A tryptophan sits in one of the strands of this binding site, and it is the residue to picture first. Beside it lie a greasy patch, a glycine-rich loop and several charged side chains. The target is the cyclophilin TM1367-like domain-containing protein from a Thermoprotei archaeon, and the binder is a nanobody, a single antibody domain that reaches its target through three loops, CDR1 to CDR3. Structures and binding outcomes alike are computed here; no laboratory affinity measurement supports them.

Target sequence: MLLSEKLKVIEVYKGAPEAIRKIIFSNPKYRVEIEIPEEIFDRIGGEEKIAPGHELLFQISSEKIDPKDWDLYAWGLPYIIKEKEEGKKILISMGGLQCIITSSEKIDLKLMEKIYLMIKVL

Starting nanobody: QVQLVESGGGLVQAGDSLRLACAASGITFRLYDMGWFRQAPGKEREYIARINAFYDTTYYADSVKGRYTISRDNAKNTAYLQMNSLKPEDTANYYCAAEGVFLVKGDTYEEEYWGQGTQVTVSS

Backbone model:
Amino acid sequence: MLLSEKLKVIEVYKGAPEAIRKIIFSNPKYRVEIEIPEEIFDRIGGEEKIAPGHELLFQISSEKIDPKDWDLYAWGLPYIIKEKEEGKKILISMGGLQCIITSSEKIDLKLMEKIYLMIKVL
Amino acid sequence: QVQLVESGGGLVQAGDSLRLACAASGITFRLYDMGWFRQAPGKEREYIARINAFYDTTYYADSVKGRYTISRDNAKNTAYLQMNSLKPEDTANYYCAAEGVFLVKGDTYEEEYWGQGTQVTVSS
């Protein structure tokens, strides 16, 4: 388990140009911005369940996990890790869509090694 | 039930063109990366082209770059491979594949699906 956190939705907005939703969620340790297809966003609850102030579980694993208990399961490749004084920034590609993690905590991710991202809407 | 059905293969002469099609059913097509592989007798399977579900970013193997063009039509749930300037070395079974990055609870659980293949034979 590389990351397992309860995060609060900060902002939800539409990405251009295609039907893509951008979701920003955070806690004191992590800030996550994720792009997902509008159809996926709607199928996991849409604006009624994913709106500012709502909570979700976010998990990253290097190993394949049984997806049946998760609302959304995705594959990704970390392709950039930036170290900064205030923490680190990790860019993950999910078939060309982005997941961006800003963290004051260490995450043991390896560049270009496949990882699994999971979301459960609370 | 997921199905990927290739068509458009056949026997052609060197220098000719062919267009392969891969019709998909049983998946939400626009969410899948589509790819083409080929396998000649006695050789390893070669990943020759891919088109991403988002932004239509493409990849081509060096062996086909400049001669092959992959495309997709989301309204028809179909991926295409345009093959130009065919050579005898292009003779192979051509397979399409669909690779999903996202899985929503309740969906069929497979990272990838494969077609049965279509034969392309290029005579000199």

Residues are numbered straight along each chain, not by an antibody scheme.

The tryptophan is target Trp75. In the starting model, binder Val101 pairs with it backbone to backbone, and binder Leu103 and Lys105 do the same with target Tyr73 and Asp71. Between them, binder Phe102 reaches into the greasy patch: target Pro37, Ile40, Leu72, Ala74, Met94 and Leu97. Binder Phe54 and Tyr55, in CDR2, cover Leu97 and its surroundings. Salt bridges frame the site: binder Arg30 with target Glu39, Asp107 with Arg43, and Glu111 with Lys64. This is the first working design, and each mutant below is compared with the working design of its moment.

What happens to predicted binding with Phe54Ile/Val101Thr/Val104Ser is that it stays put, so the working design is unchanged. Ile54 keeps target Leu97 but exchanges Pro37 for Ile20. Thr101 keeps the backbone pairing with Trp75, and Ser104 gives up greasy contact with Ile40 and Ile44 for a hydrogen bond to Arg43. A likely reason position 101 tolerates the change is that its main bond belongs to the backbone, not the side chain.

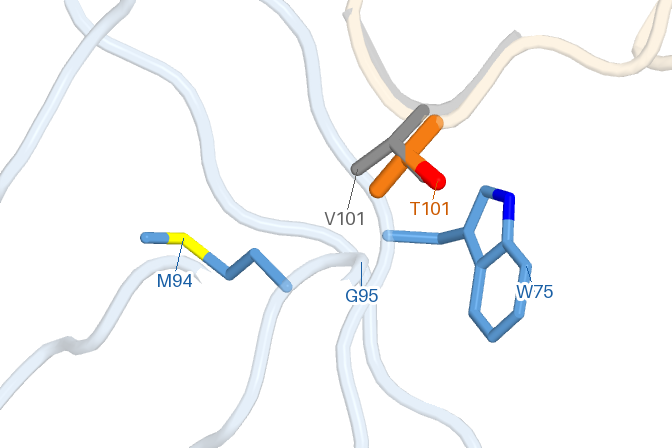
Val101Thr in the binder, with target Trp75, Met94 and Gly95; the old side chain is gray, the new one orange and the target's residues blue. Dashes in these pictures mark polar contacts in a single prediction; the text follows the consensus of the predictions, so the two can differ.

Asp33Glu/Leu103His in the binder: likely a better binder than the working design, and both mutations are carried forward. Asp33 has no steady contact with the target, while Glu33 lightly touches Trp75 and Gly95. His103 loses Leu103's packing on Pro67 but keeps the backbone pairing with Tyr73. Elsewhere, the backbones of binder Phe54 and Gly100 gain hydrogen bonds to target Gly95 and Trp75. Those bonds may account for the gain, though nothing here says which mutation brings them.

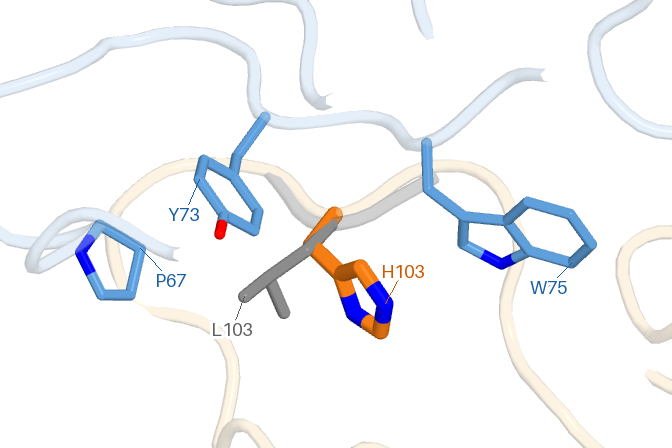
Leu103His in the binder, with target Pro67, Tyr73 and Trp75.

Provided Asn52Ser is present, the binder's predicted hold on the target stays as it is, and the working design keeps Asn52. Asn52 packs against target Gly95 from CDR2; the shorter Ser52 only grazes it. Binder Arg30 adds some packing on Glu39. The lost contact is small and polar, which may be why so little changes.

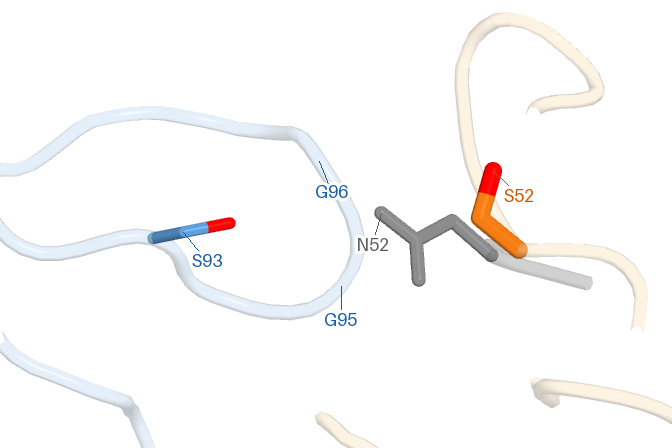
Asn52Ser in the binder, with target Ser93, Gly95 and Gly96.

The Tyr55Phe/Glu99Asp mutant is scored against the working design, and its predicted binding is judged equivalent; neither mutation is kept. Phe55 touches the same target residues as Tyr55: Pro17, Gly96 and Leu97. Asp99 keeps both the packing on Trp75 and the salt bridge with Lys114. The simplest inference is that Phe preserves the aromatic ring and Asp the negative charge.

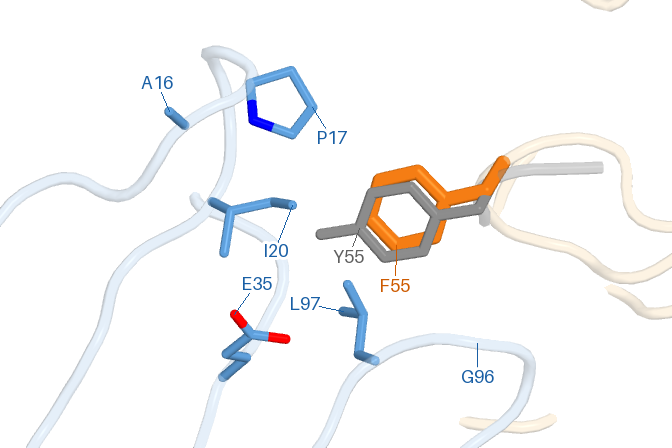
Tyr55Phe in the binder, with target Ala16, Pro17, Ile20, Glu35, Gly96 and Leu97.

What happens to predicted binding with Phe54Tyr/Val101Tyr is that it stays put, and the working design stands. Tyr54 still packs on target Pro37 and Leu97 but loses the backbone bond to Gly95. Tyr101 holds all of Val101's contacts with Trp75, Met94 and Gly95. Binder Glu99 loses its salt bridge with Lys114, while Asn52 gains a hydrogen bond to the backbone of Gly95. Position 54 probably accepts Tyr because it is still a large aromatic.

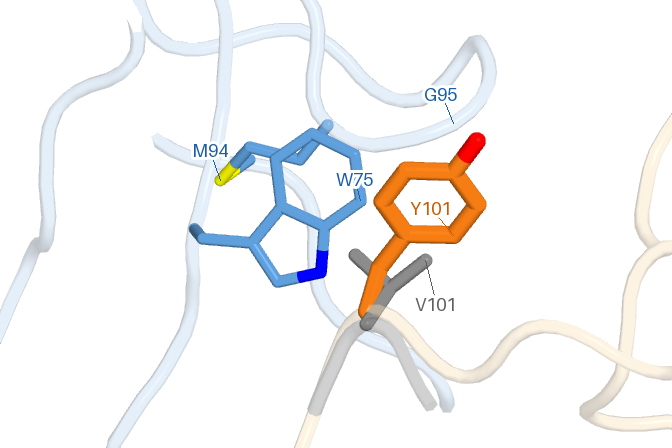
Val101Tyr in the binder, with target Trp75, Met94 and Gly95.

Leu31Tyr/Asn52Asp/Tyr109Asn in the binder: likely on par with the working design, which does not change. Tyr31 keeps Leu31's packing on target Pro37, Glu39 and Ile40 and adds a hydrogen bond to Glu39. Asp52 still packs on Gly95 and reaches Gly96. Asn109, however, loses Tyr109's contacts with Pro67 and Tyr73. Gains in CDR1 may be offsetting losses in CDR3, but the mutant cannot separate them.

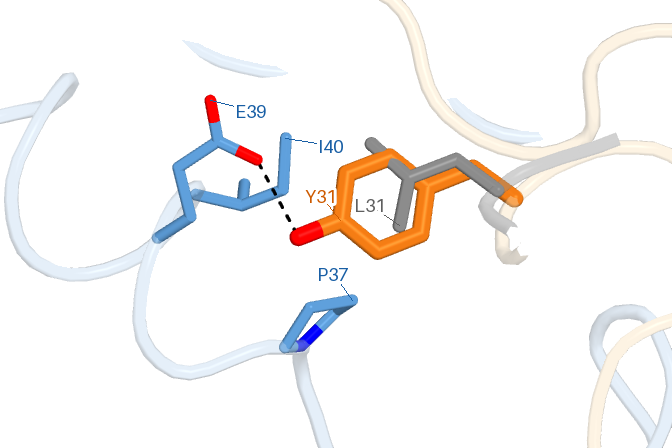
Leu31Tyr in the binder, with target Pro37, Glu39 and Ile40.

Provided Phe54Ala is present, the binder's hold on the target is predicted to loosen, so Phe54 stays. Phe54 packs on target Pro37, Gly95 and Leu97 and forms a backbone bond with Gly95. Ala54 keeps none of this and only meets Gly96. This mutation is alone, so the loss can be laid at its door: the methyl group is probably too small to cover the patch.

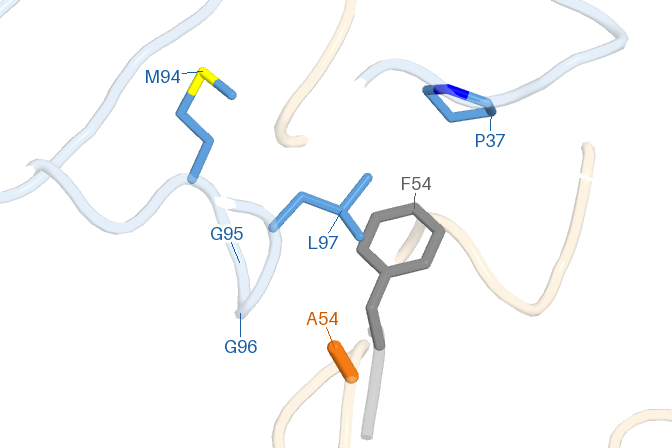
Phe54Ala in the binder, with target Pro37, Met94, Gly95, Gly96 and Leu97.

The Phe54Leu/Asp107Asn mutant is scored against the working design, and its predicted binding is judged far worse; both mutations are dropped. Before the change, Phe54 covers Pro37 and Leu97, and Asp107 forms a salt bridge with target Arg43. For the mutant, the model settles on no reliable placement, so there are no new contacts to read. They cannot explain the size of the drop or say which mutation matters more.

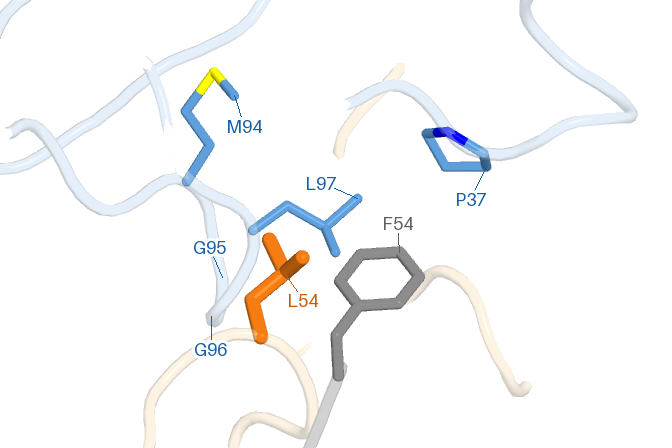
Phe54Leu laid onto the earlier design's pose, with target Pro37, Met94, Gly95, Gly96 and Leu97.

What happens to predicted binding with Tyr55Gly/Lys105Arg/Asp107Ser is that it goes down, and the working design is kept. Gly55 loses Tyr55's contacts with Pro17, Gly96 and Leu97, and neighboring Phe54 lets go of Pro37. Arg105 gains a salt bridge with target Asp71 and hydrogen bonds to the backbone of Lys68 and Asp69. Ser107 gives up the salt bridge with Arg43. Glycine's flexibility may unsettle CDR2, but this mutant alone cannot prove it.

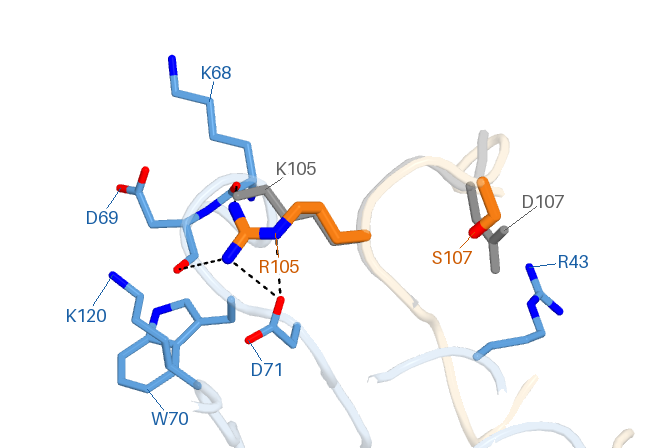
Lys105Arg and Asp107Ser in the binder, with target Arg43, Lys68, Asp69, Trp70, Asp71 and Lys120.

Lys105Arg/Asp107Ser in the binder: likely on par with the working design, which again stays. This is the previous mutant with Tyr55 restored. Arg105 makes the same new contacts around Asp71, and Ser107 again barely meets Arg43. A new charge pair may be compensating for the lost one. The comparison also points to Gly55 as the costly part of the previous mutant.

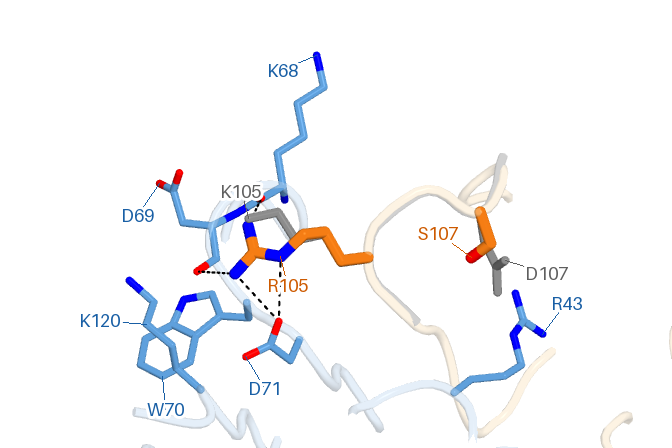
Lys105Arg and Asp107Ser without the change at position 55, with target Arg43, Lys68, Asp69, Trp70, Asp71 and Lys120.

Provided Arg30Leu/Ala53Asn/Phe102Leu is present, the binder's hold on the target is predicted to loosen, and none of the three is adopted. Leu30 swaps the salt bridge with Glu39 for packing on Pro37. Asn53 loses Ala53's backbone bond with Gly95. Leu102 keeps only Pro37 and Ala74 of Phe102's wide greasy contact. A smaller side chain in the patch is a plausible cause, but the blame may be shared.

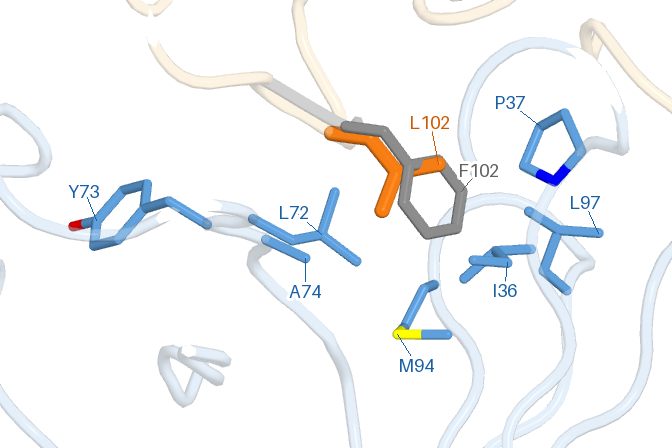
Phe102Leu in the binder, with target Ile36, Pro37, Leu72, Tyr73, Ala74, Met94 and Leu97.

The Tyr55Ser mutant is scored against the working design, and its predicted binding is judged better; Ser55 is carried forward. Tyr55 packs on target Pro17, Gly96 and Leu97, whereas Ser55 only brushes Gly95 and Gly96. Val101 also loses its packing on Trp75. The contacts do not explain this gain: on paper, the interface gets smaller. What they do show is that Tyr55's ring is not essential.

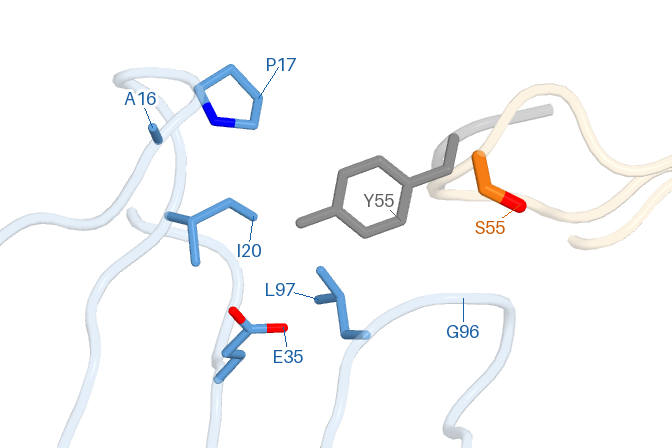
Tyr55Ser in the binder, with target Ala16, Pro17, Ile20, Glu35, Gly96 and Leu97.

What happens to predicted binding with Arg30Asn/Phe54Val/Asp107Gln is that it goes down, and steeply, so the working design holds. Asn30 and Gln107 lose the salt bridges with Glu39 and Arg43 and find no steady contact in exchange. Val54 keeps the backbone bond with Gly95 and the packing on Leu97 but loses Pro37. Losing two charge pairs together probably hurts, though the share of each mutation is unknown.

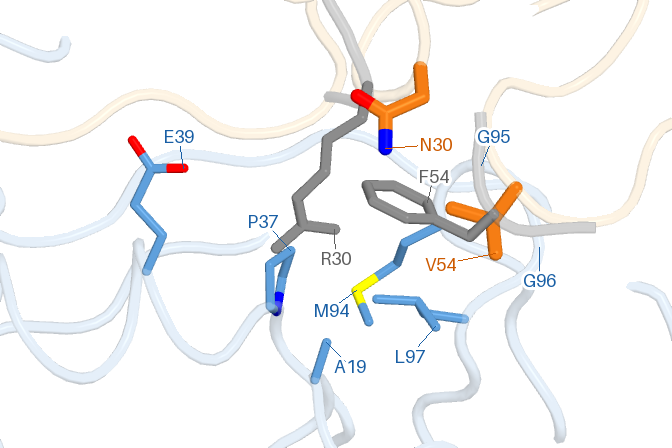
Phe54Val and Arg30Asn in the binder, with target Ala19, Pro37, Glu39, Met94, Gly95, Gly96 and Leu97.

Phe54Ala/Gly100Arg/Phe102Leu in the binder: likely a far poorer binder than the working design, which is retained. Ala54 keeps a backbone bond with Gly95 but no packing. Arg100 loses the backbone bond to Trp75 and sits near target Arg43, like charge beside like. Leu102 loses Pro37, Met94 and Leu97. Lost greasy cover and charge repulsion both plausibly contribute, in unknown proportion.

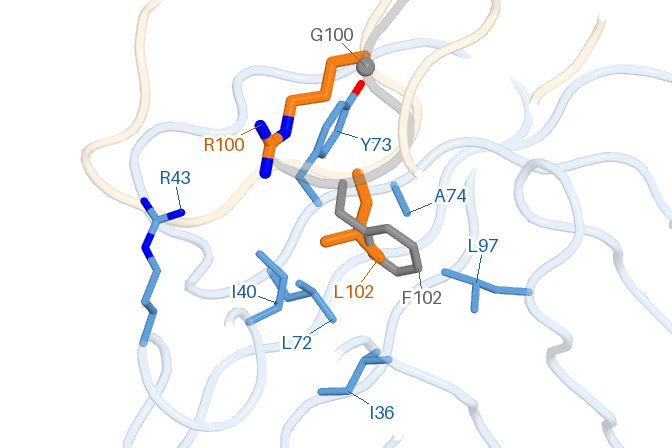
Phe102Leu and Gly100Arg in the binder, with target Ile36, Ile40, Arg43, Leu72, Tyr73, Ala74 and Leu97.

Provided Leu31Phe/Gly100Leu/Glu111Leu is present, the binder's hold on the target is predicted to tighten, and all three mutations are carried forward. Phe31 keeps Leu31's contacts with Pro37, Glu39 and Ile40. Leu100 keeps the backbone bond to Trp75. Leu111 gives up Glu111's salt bridge with Lys64 and packs on Tyr73 instead, while Tyr109 leaves Pro67 and Tyr73. Added greasy surface may help, but no single mutation can claim the credit.

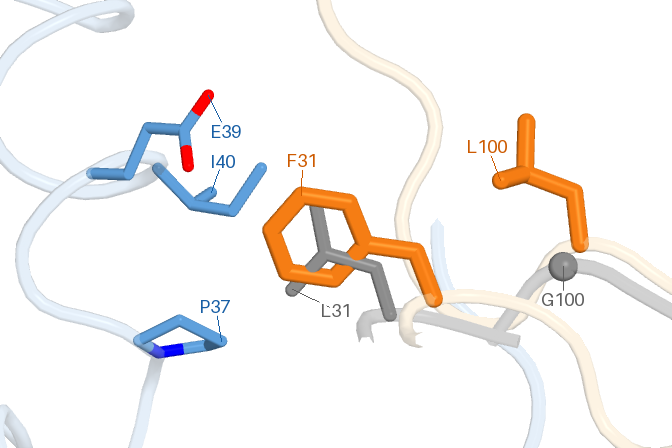
Leu31Phe and Gly100Leu in the binder, with target Pro37, Glu39 and Ile40.

That last mutant is the overall best, and it is predicted to bind far better than the starting nanobody. It carries Leu31Phe, Asp33Glu, Tyr55Ser, Gly100Leu, Leu103His and Glu111Leu. In its model, binder Glu112 forms a salt bridge with target Lys64, the partner Glu111 had.

Final nanobody: QVQLVESGGGLVQAGDSLRLACAASGITFRFYEMGWFRQAPGKEREYIARINAFSDTTYYADSVKGRYTISRDNAKNTAYLQMNSLKPEDTANYYCAAELVFHVKGDTYELEYWGQGTQVTVSS

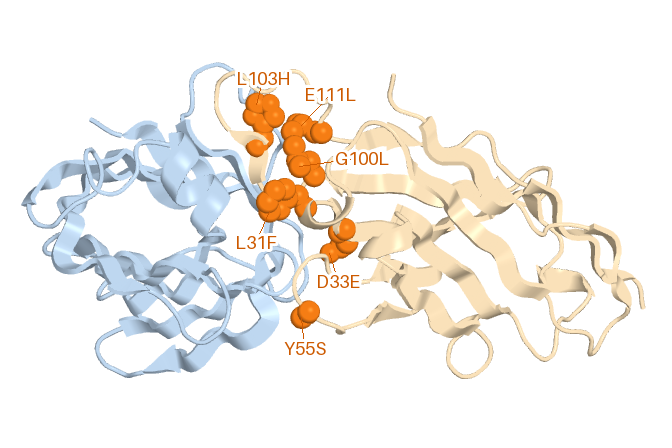
The whole final complex, target pale blue and binder pale orange, with the side chains that differ from the start as orange spheres.

What does this target want from a binder? The predictions favor a large side chain at position 54, over Pro37 and Leu97. Phe is the safest choice and Tyr is tolerated. Ala costs binding on its own, Ile passes in one combination, and Leu and Val appear only in mutants that fall far. Phe also looks right at 102, in the greasy patch, since Leu there appears only in losing company. Position 31 suits a greasy or aromatic residue against Pro37 and Ile40.

Along the strand with Trp75, backbone pairing matters more than the side chain at 101, where Val, Thr and Tyr all serve. His at 103 and Leu at 100 and 111 belong to winning combinations, but none is tested alone. Position 55 favors a small polar Ser, accepts an aromatic and disfavors Gly.

For charge, keep Arg30 facing Glu39 as a precaution, and an acid at 99 for Lys114. Asp107 facing Arg43 is less clear: Ser is tolerated alongside Arg105, while Asn and Gln appear only in steep losses. Avoid placing positive charge near Arg43, and avoid trimming several greasy anchors at once.